# Nanobody designs against an XRE family regulator

The target is a DNA-binding XRE family transcriptional regulator from Sphingobacterium, possibly a single domain of it. All structures and binding effects here are model predictions, and experiments might show otherwise.

Target: MKIGNTIKGLRKSQGLNQSELSEKAGITQTALSQIEGNKKFPSQNTLEAISAALGVTNAAIYIMSATVDDVPAENRETFKKVYPSLKNMLEELFIS

Starting nanobody: EVQLVESGGGLVQAGGSLRLSCVASGITVSTARMAWYRQPPGNERDWVATIRRRNERYADSVKGRFTVSRDNAKNTLYLQMNSLEPEDTATYYCWDVSNDIWGQGTLVTVSS

The predicted pose of the binder on its target:
């Protein structure tokens, strides 16, 4: 699971640079850079601030962050085939 | 597998218009968060527009001139570019945001 990739993708899809998002979330740009690079896992409060600044929930971040490594080995080929469409459908449910 | 293929780029004079297309396979464009980015020569990629459902967002530099849209029957994302300026010269990319899939890009050159 790589929540940093999801945060970075949502940020970029909104046209925000790291300075703009970190300011909105009330954290340092260095902290955001480490979180987006998956070098640091945010505290619950920090994740809530980032999620609110992006207009989403913590749950949406977690649901969108699954990778093939999170899936049992026997299901990984199915995951690769199915997950791109499933991910878009899940995003539609959890992110307005 | 997800694939995105852009087309419609070319050479156009300032003040002109172009419509870019991005044909998708492996996903349904109507339910995806899709974006347009552009990369001016020698520069980083810049955000242009994002569309999900009926929600559209635009960079300030293109508001009122560019319109993102889609044709669900053709599974195609569009970027209508009007009142083009030399500063709009770039390679334009479509992007499936959630799956982090990029097209190969289409070059737009705006001459003065």
């Amino acid at each position: 699971m790589k929540i940093g990739n999801t945060i970075k993708g949502l940020r970029k899809s909104q046209g925000l640079n790291q300075s703009e998002l970190s300011e909105k979330a009330g954290i340092t740009q260095t902290a955001l850079s480490q979180i987006e690079g998956n070098k640091k896992f945010p505290s619950q409060n920090t994740l809530e601030a980032i999620s609110a600044a992006l207009g989403v929930t913590n749950a949406a971040i977690y649901i969108m962050s699954a990778t093939v490594d999170d899936v049992p080995a026997e299901n990984r080929e199915t995951f690769k085939k199915v997950y791109p469409s499933l991910k878009n459908m899940l995003e539609e449910l959890f992110i307005s | 597998e997800v694939q995105l293929v852009e087309s419609g780029g070319g050479l156009v004079q300032a003040g002109g218009s172009l419509r870019l297309s991005c044909v998708a396979s492996g996903i349904t464009v109507s339910t995806a968060r899709m974006a347009w980015y552009r990369q001016p020569p020698g520069n980083e990629r810049d955000w242009v527009a994002t569309i999900r459902r009926r929600n559209e967002r635009y960079a300030d530099s293109v508001k009122g001139r560019f319109t993102v849209s889609r044709d669900n029957a053709k599974n195609t994302l569009y970027l209508q570019m009007n009142s083009l300026e030399p500063e709009d010269t770039a390679t334009y990319y479509c992007w499936d945001v959630s799956n982090d899939i990029w097209g190969q890009g289409t070059l737009v050159t705006v001459s003065s």

Numbering is sequential along each chain, not by an antibody scheme. Replacements always refer to the binder.

The starting binder spans two patches. Its Tyr37, Trp47, Thr50, Arg57, Trp95 and Val97 cover the target from Gly9 to Gly15. Its Val2 and residues from all three CDRs meet the target's C-terminal stretch, Pro84 to Ser96, where binder Arg33 and Arg53 form salt bridges with Glu91 and Glu92, respectively. This is the first working design.

## 1. I27N + R57Y

Ile27 in CDR1 packs against target Pro84, and Arg57 in CDR2 hydrogen-bonds to target Gln14. Predicted affinity falls sharply, and no reliable pose emerges. Losing either contact could be responsible.

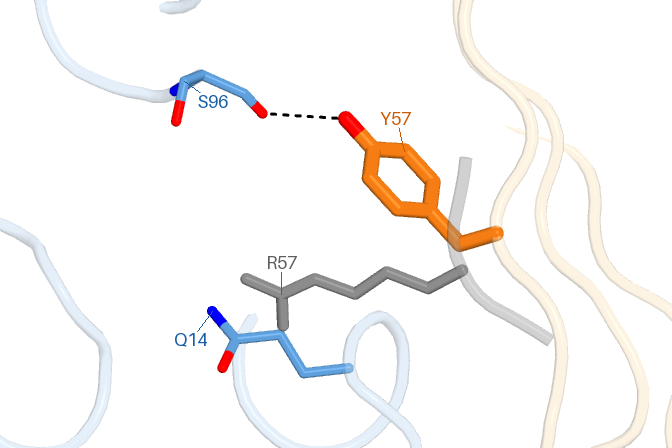
R57Y near target Gln14 and Ser96, with the old side chain gray, the new one orange and target residues blue. Each close-up shows one of several predicted models, with close polar atoms joined by dashes; a bond that most other predictions lack is treated as absent in the text.

## 2. R33G + S98R

Arg33 in CDR1 pairs with target Glu91, while Ser98 in CDR3 hydrogen-bonds to Glu91 and, through its backbone, to target Lys87. The calculation strongly disfavors this design and cannot place it confidently. Glycine removes a salt bridge, and the new arginine may crowd or repel Lys87.

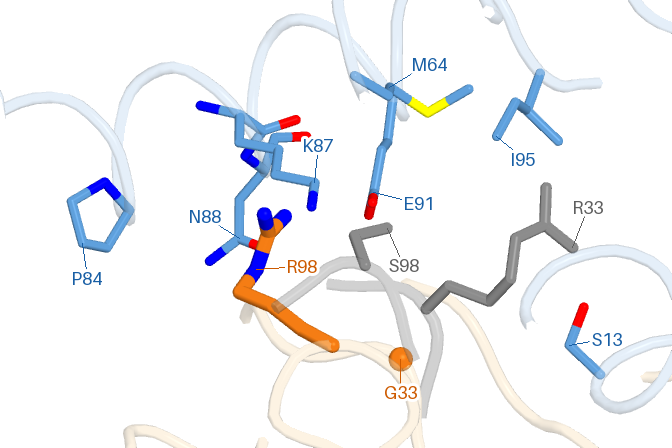
R33G + S98R among target residues including Ser13, Lys87 and Glu91.

## 3. A32G

Ala32 in CDR1 only grazes target Asn88. Predicted affinity is essentially unchanged. Glycine makes faint contacts, and binder Arg33 and Arg52 gain some packing. The methyl group seems dispensable, but the replacement is not kept.

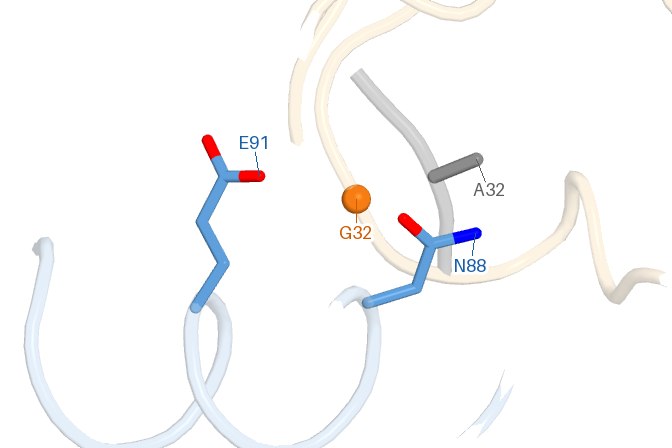
A32G beside target Asn88 and Glu91.

## 4. I27V + T31N

Ile27 rests on target Pro84, and Thr31, also in CDR1, brushes target Asn88 and Glu92. The design scores about level with the working design, which stays. Val27 largely lets go of Pro84 while Asn31 packs against Asn88, so small effects may cancel.

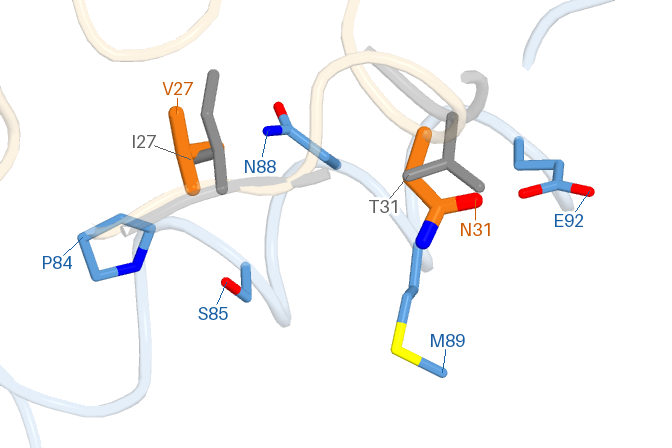
I27V + T31N near target Pro84, Ser85, Asn88 and Glu92.

## 5. T50R

Thr50 in CDR2 packs against target Ser13 and hydrogen-bonds to its backbone. The predicted effect is strongly negative, with no dependable pose. Arginine is probably too long for a spot where a short hydroxyl side chain already reaches the target's main chain.

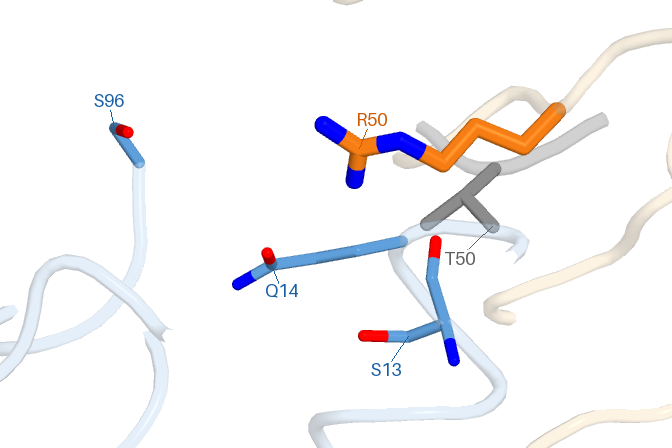
T50R with target Ser13, Gln14 and Ser96.

## 6. N55P

Asn55 in CDR2 lightly touches target Ser96. The replacement is computed to be unfavorable. Proline makes no lasting contact, and since little is lost directly, its rigid backbone may be distorting the loop.

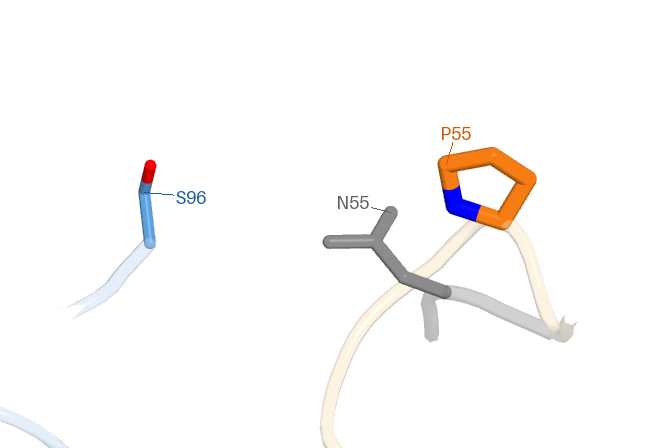
N55P near target Ser96.

## 7. R52H + S98A

Arg52 in CDR2 hydrogen-bonds to the backbone of target Ile95 and Ser96, and Ser98 bonds to target Lys87 and Glu91. Predicted affinity rises, and this becomes the working design.

The pose shifts, leaving both new side chains in only light contact. Binder Thr31 and Arg53 gain hydrogen bonds to target Asn88, while the Arg33 salt bridge and some framework packing disappear. The smaller residues may let the binder settle differently, but neither can be credited alone.

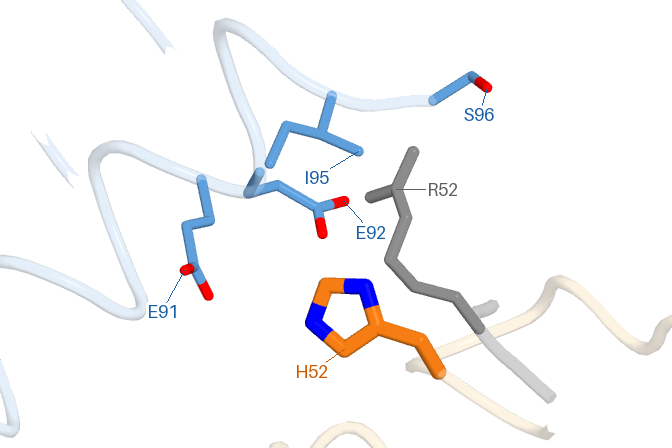
R52H with target Glu91, Glu92, Ile95 and Ser96.

## 8. T31H

Thr31 now packs against target Asn88 and hydrogen-bonds to it. The calculation favors the replacement, and it is carried forward.

His31 packs against target Asn88 and Met89 and hydrogen-bonds to Glu92. The pose moves again, restoring contacts from binder Val2, Gly26 and Ile27 to target Pro84 and Ser85, although binder Arg53 and Asn55 lose polar contacts. The imidazole likely helps by offering both a flat packing surface and a longer reach along the helix.

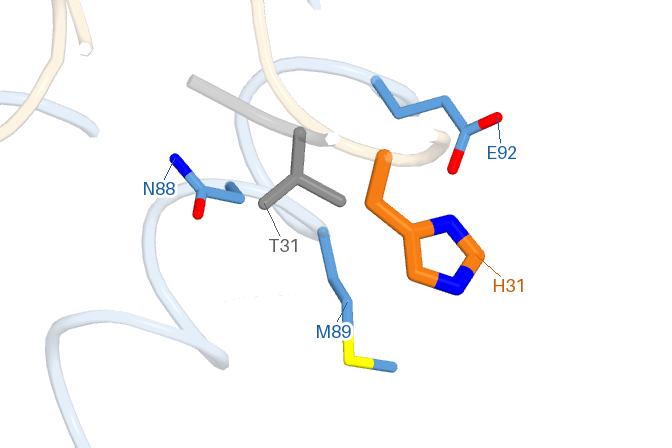
T31H against target Asn88, Met89 and Glu92.

## 9. I27V + A98M

Ile27 sits on target Pro84, and Ala98 packs against target Lys87 with a backbone hydrogen bond. This pair scores below the working design. Val27 keeps its contact, and Met98 reaches target Thr6, Leu10, Met64 and Glu91. However, binder Ala32 loses target Asn88, and binder Arg33 and His52 lose target Ser96. Methionine's bulk may disturb the fit, though valine could share the blame.

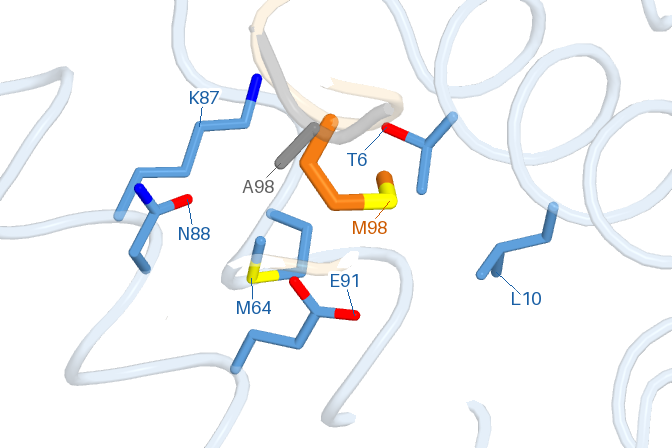
A98M among target Thr6, Leu10, Met64, Lys87 and Glu91.

## 10. G26F + D96S

Gly26 in CDR1 bonds through its backbone to target Ser85, and Asp96 in CDR3 hydrogen-bonds to target Asn88. Predicted affinity drops steeply. Phe26 preserves the backbone bond, but the new serine hardly reaches Asn88, which binder Asn99 picks up instead. The Arg33 salt bridge, present again in the working design, breaks. The contacts point toward D96S without isolating it.

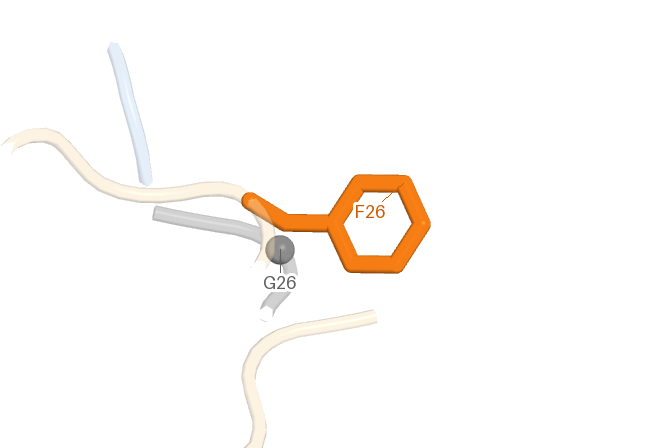
G26F, with no target residue close enough to be drawn.

## 11. R53I

Arg53 in CDR2 packs against target Glu92 and hydrogen-bonds to its backbone. The predicted effect is negative. Isoleucine keeps the packing but cannot donate that bond, and it probably suits the acidic surroundings less well.

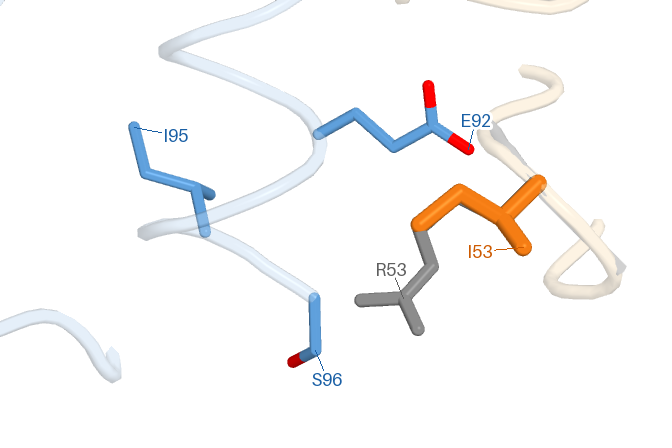
R53I near target Glu92, Ile95 and Ser96.

## 12. R33G + A98S

Arg33 now touches target Ser13, pairs with Glu91 and bonds to the Ser96 backbone, while Ala98 lies against target Lys87. The design is computed to be highly unfavorable, and its pose is uncertain. Serine was accommodated at position 98 in the starting design, so removing Arg33 is the likelier cause.

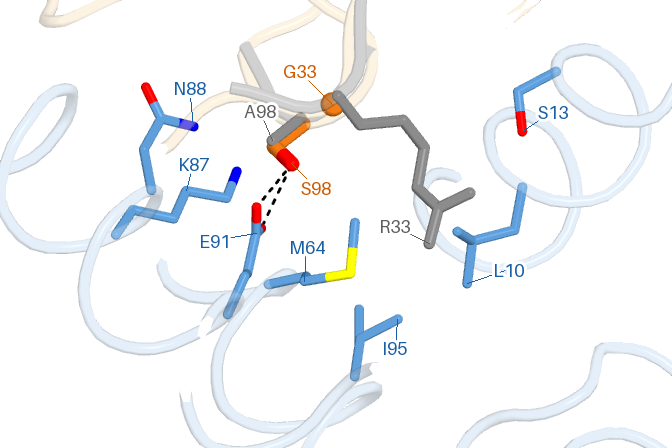
R33G + A98S among target residues including Ser13, Lys87, Glu91 and Ile95.

## 13. G26I + D96N

Gly26 and Asp96 hydrogen-bond to target Ser85 and Asn88, respectively. Predicted affinity holds about steady, and the working design is retained. Both bonds survive. Asparagine matches aspartate's length, suggesting that reach and hydrogen bonding matter more than charge at binder position 96.

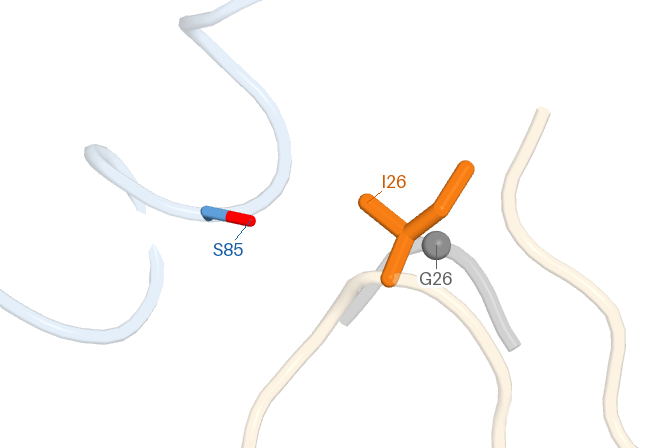
G26I beside target Ser85.

## 14. R33I + D96I

Arg33 supplies the salt bridge to target Glu91, and Asp96 the bond to target Asn88. This design scores far below the working design. Ile33 packs against target Glu91 and Ile95, but Ile96 scarcely meets Asn88, and binder Val2, Gly26 and Trp47 also lose contacts. Nonpolar packing apparently cannot stand in for this pair of polar interactions.

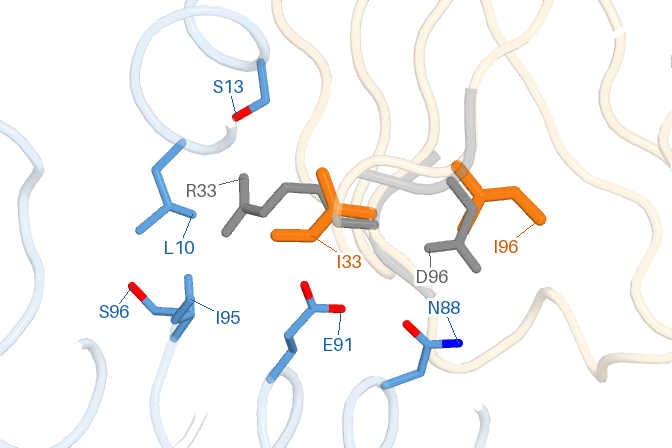
R33I + D96I with target Ser13, Asn88, Glu91, Ile95 and Ser96.

## 15. W95Q + N99E

In CDR3, Trp95 covers target Gly9, Lys12 and Ser13, and Asn99 bonds to the backbone of target Pro84. The pair is heavily disfavored by the calculation, which finds no convincing pose. Glutamine lacks the broad indole surface, and glutamate cannot donate a bond to a backbone carbonyl; either loss may matter.

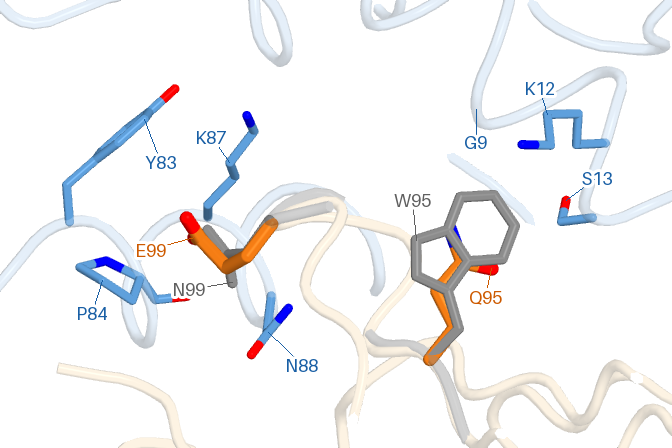
W95Q + N99E laid onto the earlier design's pose, near target Gly9, Lys12, Ser13 and Pro84.

## 16. A32F

Ala32 now packs against target Asn88. Predicted affinity falls a long way, and the binder cannot be placed with confidence. Since glycine was tolerated earlier, the position probably just lacks room for a ring.

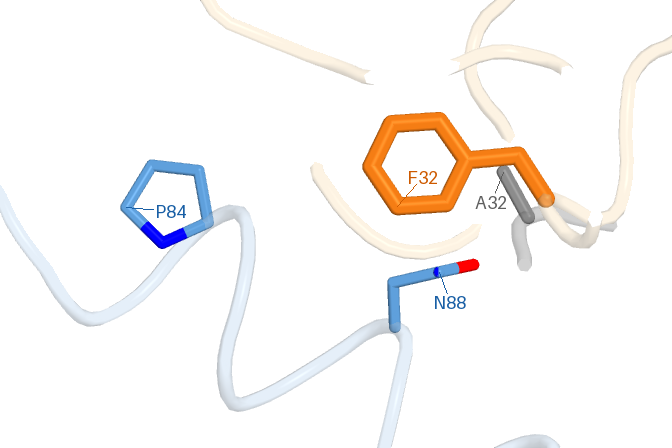
A32F near target Pro84 and Asn88.

## 17. R54S + R57T

In CDR2, Arg54 has no stable target contact, and Arg57 packs against target Gln14. The predicted effect is positive, and this becomes the working design. Neither new residue touches the target consistently, so contacts do not explain the gain. Trimming positive charge from an arginine-rich loop is one possibility.

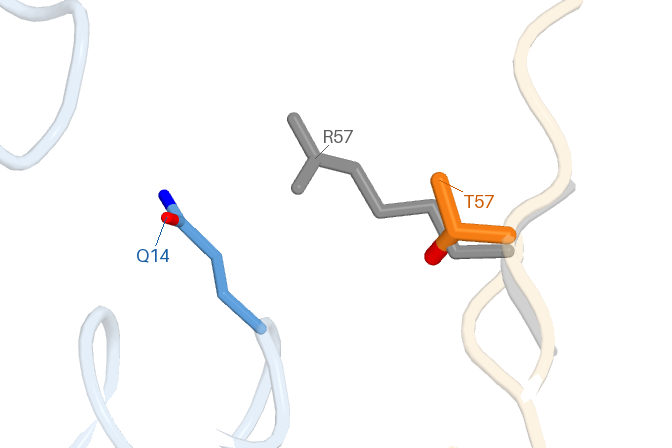
R57T near target Gln14.

## 18. G26I

Gly26 still bonds through its backbone to target Ser85. The replacement is computed to be roughly neutral and is not kept. That bond persists, as expected for a main-chain interaction, while binder His52 loses its packing on target Ile95.

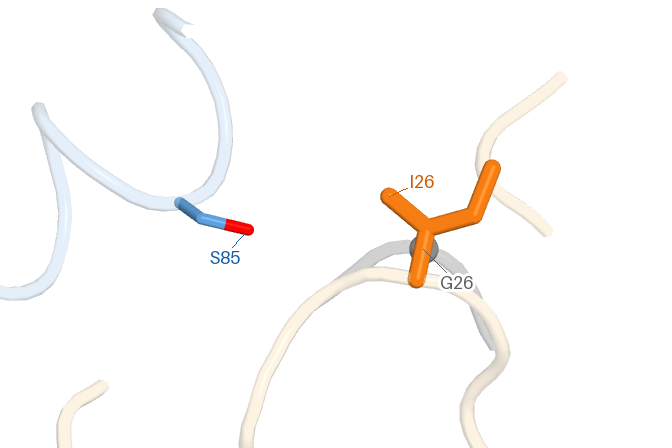
G26I next to target Ser85.

## What the target wants

The best design is number 17, carrying T31H + R52H + R54S + R57T + S98A. Its predicted affinity is far above the start, and its modelled interface is confident.

Final nanobody: EVQLVESGGGLVQAGGSLRLSCVASGITVSHARMAWYRQPPGNERDWVATIHRSNETYADSVKGRFTVSRDNAKNTLYLQMNSLEPEDTATYYCWDVANDIWGQGTLVTVSS

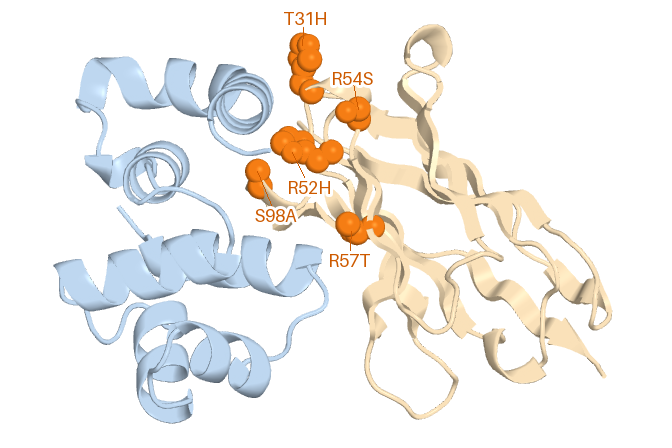
The final complex, with the target pale blue, the binder pale orange and side chains that differ from the start as orange spheres.

Along the target's C-terminal stretch, the predictions favor binder His31 against Asn88 and Met89, Arg33 paired with Glu91, and Arg53 donating a bond to the Glu92 backbone. Binder position 96 appears to need aspartate or asparagine to reach target Asn88. Binder Val2, Ile27 and Asn99 enclose target Pro84, while position 26 works through its backbone and tolerates isoleucine.

On the target's Gly9 to Gly15 patch, the favored design keeps the aromatic binder residues Tyr37, Trp47 and Trp95, with a short, polar Thr50. Only Thr50 was tested alone. His52 with Ala98, and Ser54 with Thr57, are each favored as pairs.

The predictions argue against bulk at binder positions 32 and 50, and probably 98, as well as proline at 55 and isoleucine at 53. Every design lacking Arg33 scores far lower, though each also carries a second replacement. Extra contacts, like those of Met98, need not raise predicted affinity when existing hydrogen bonds are lost.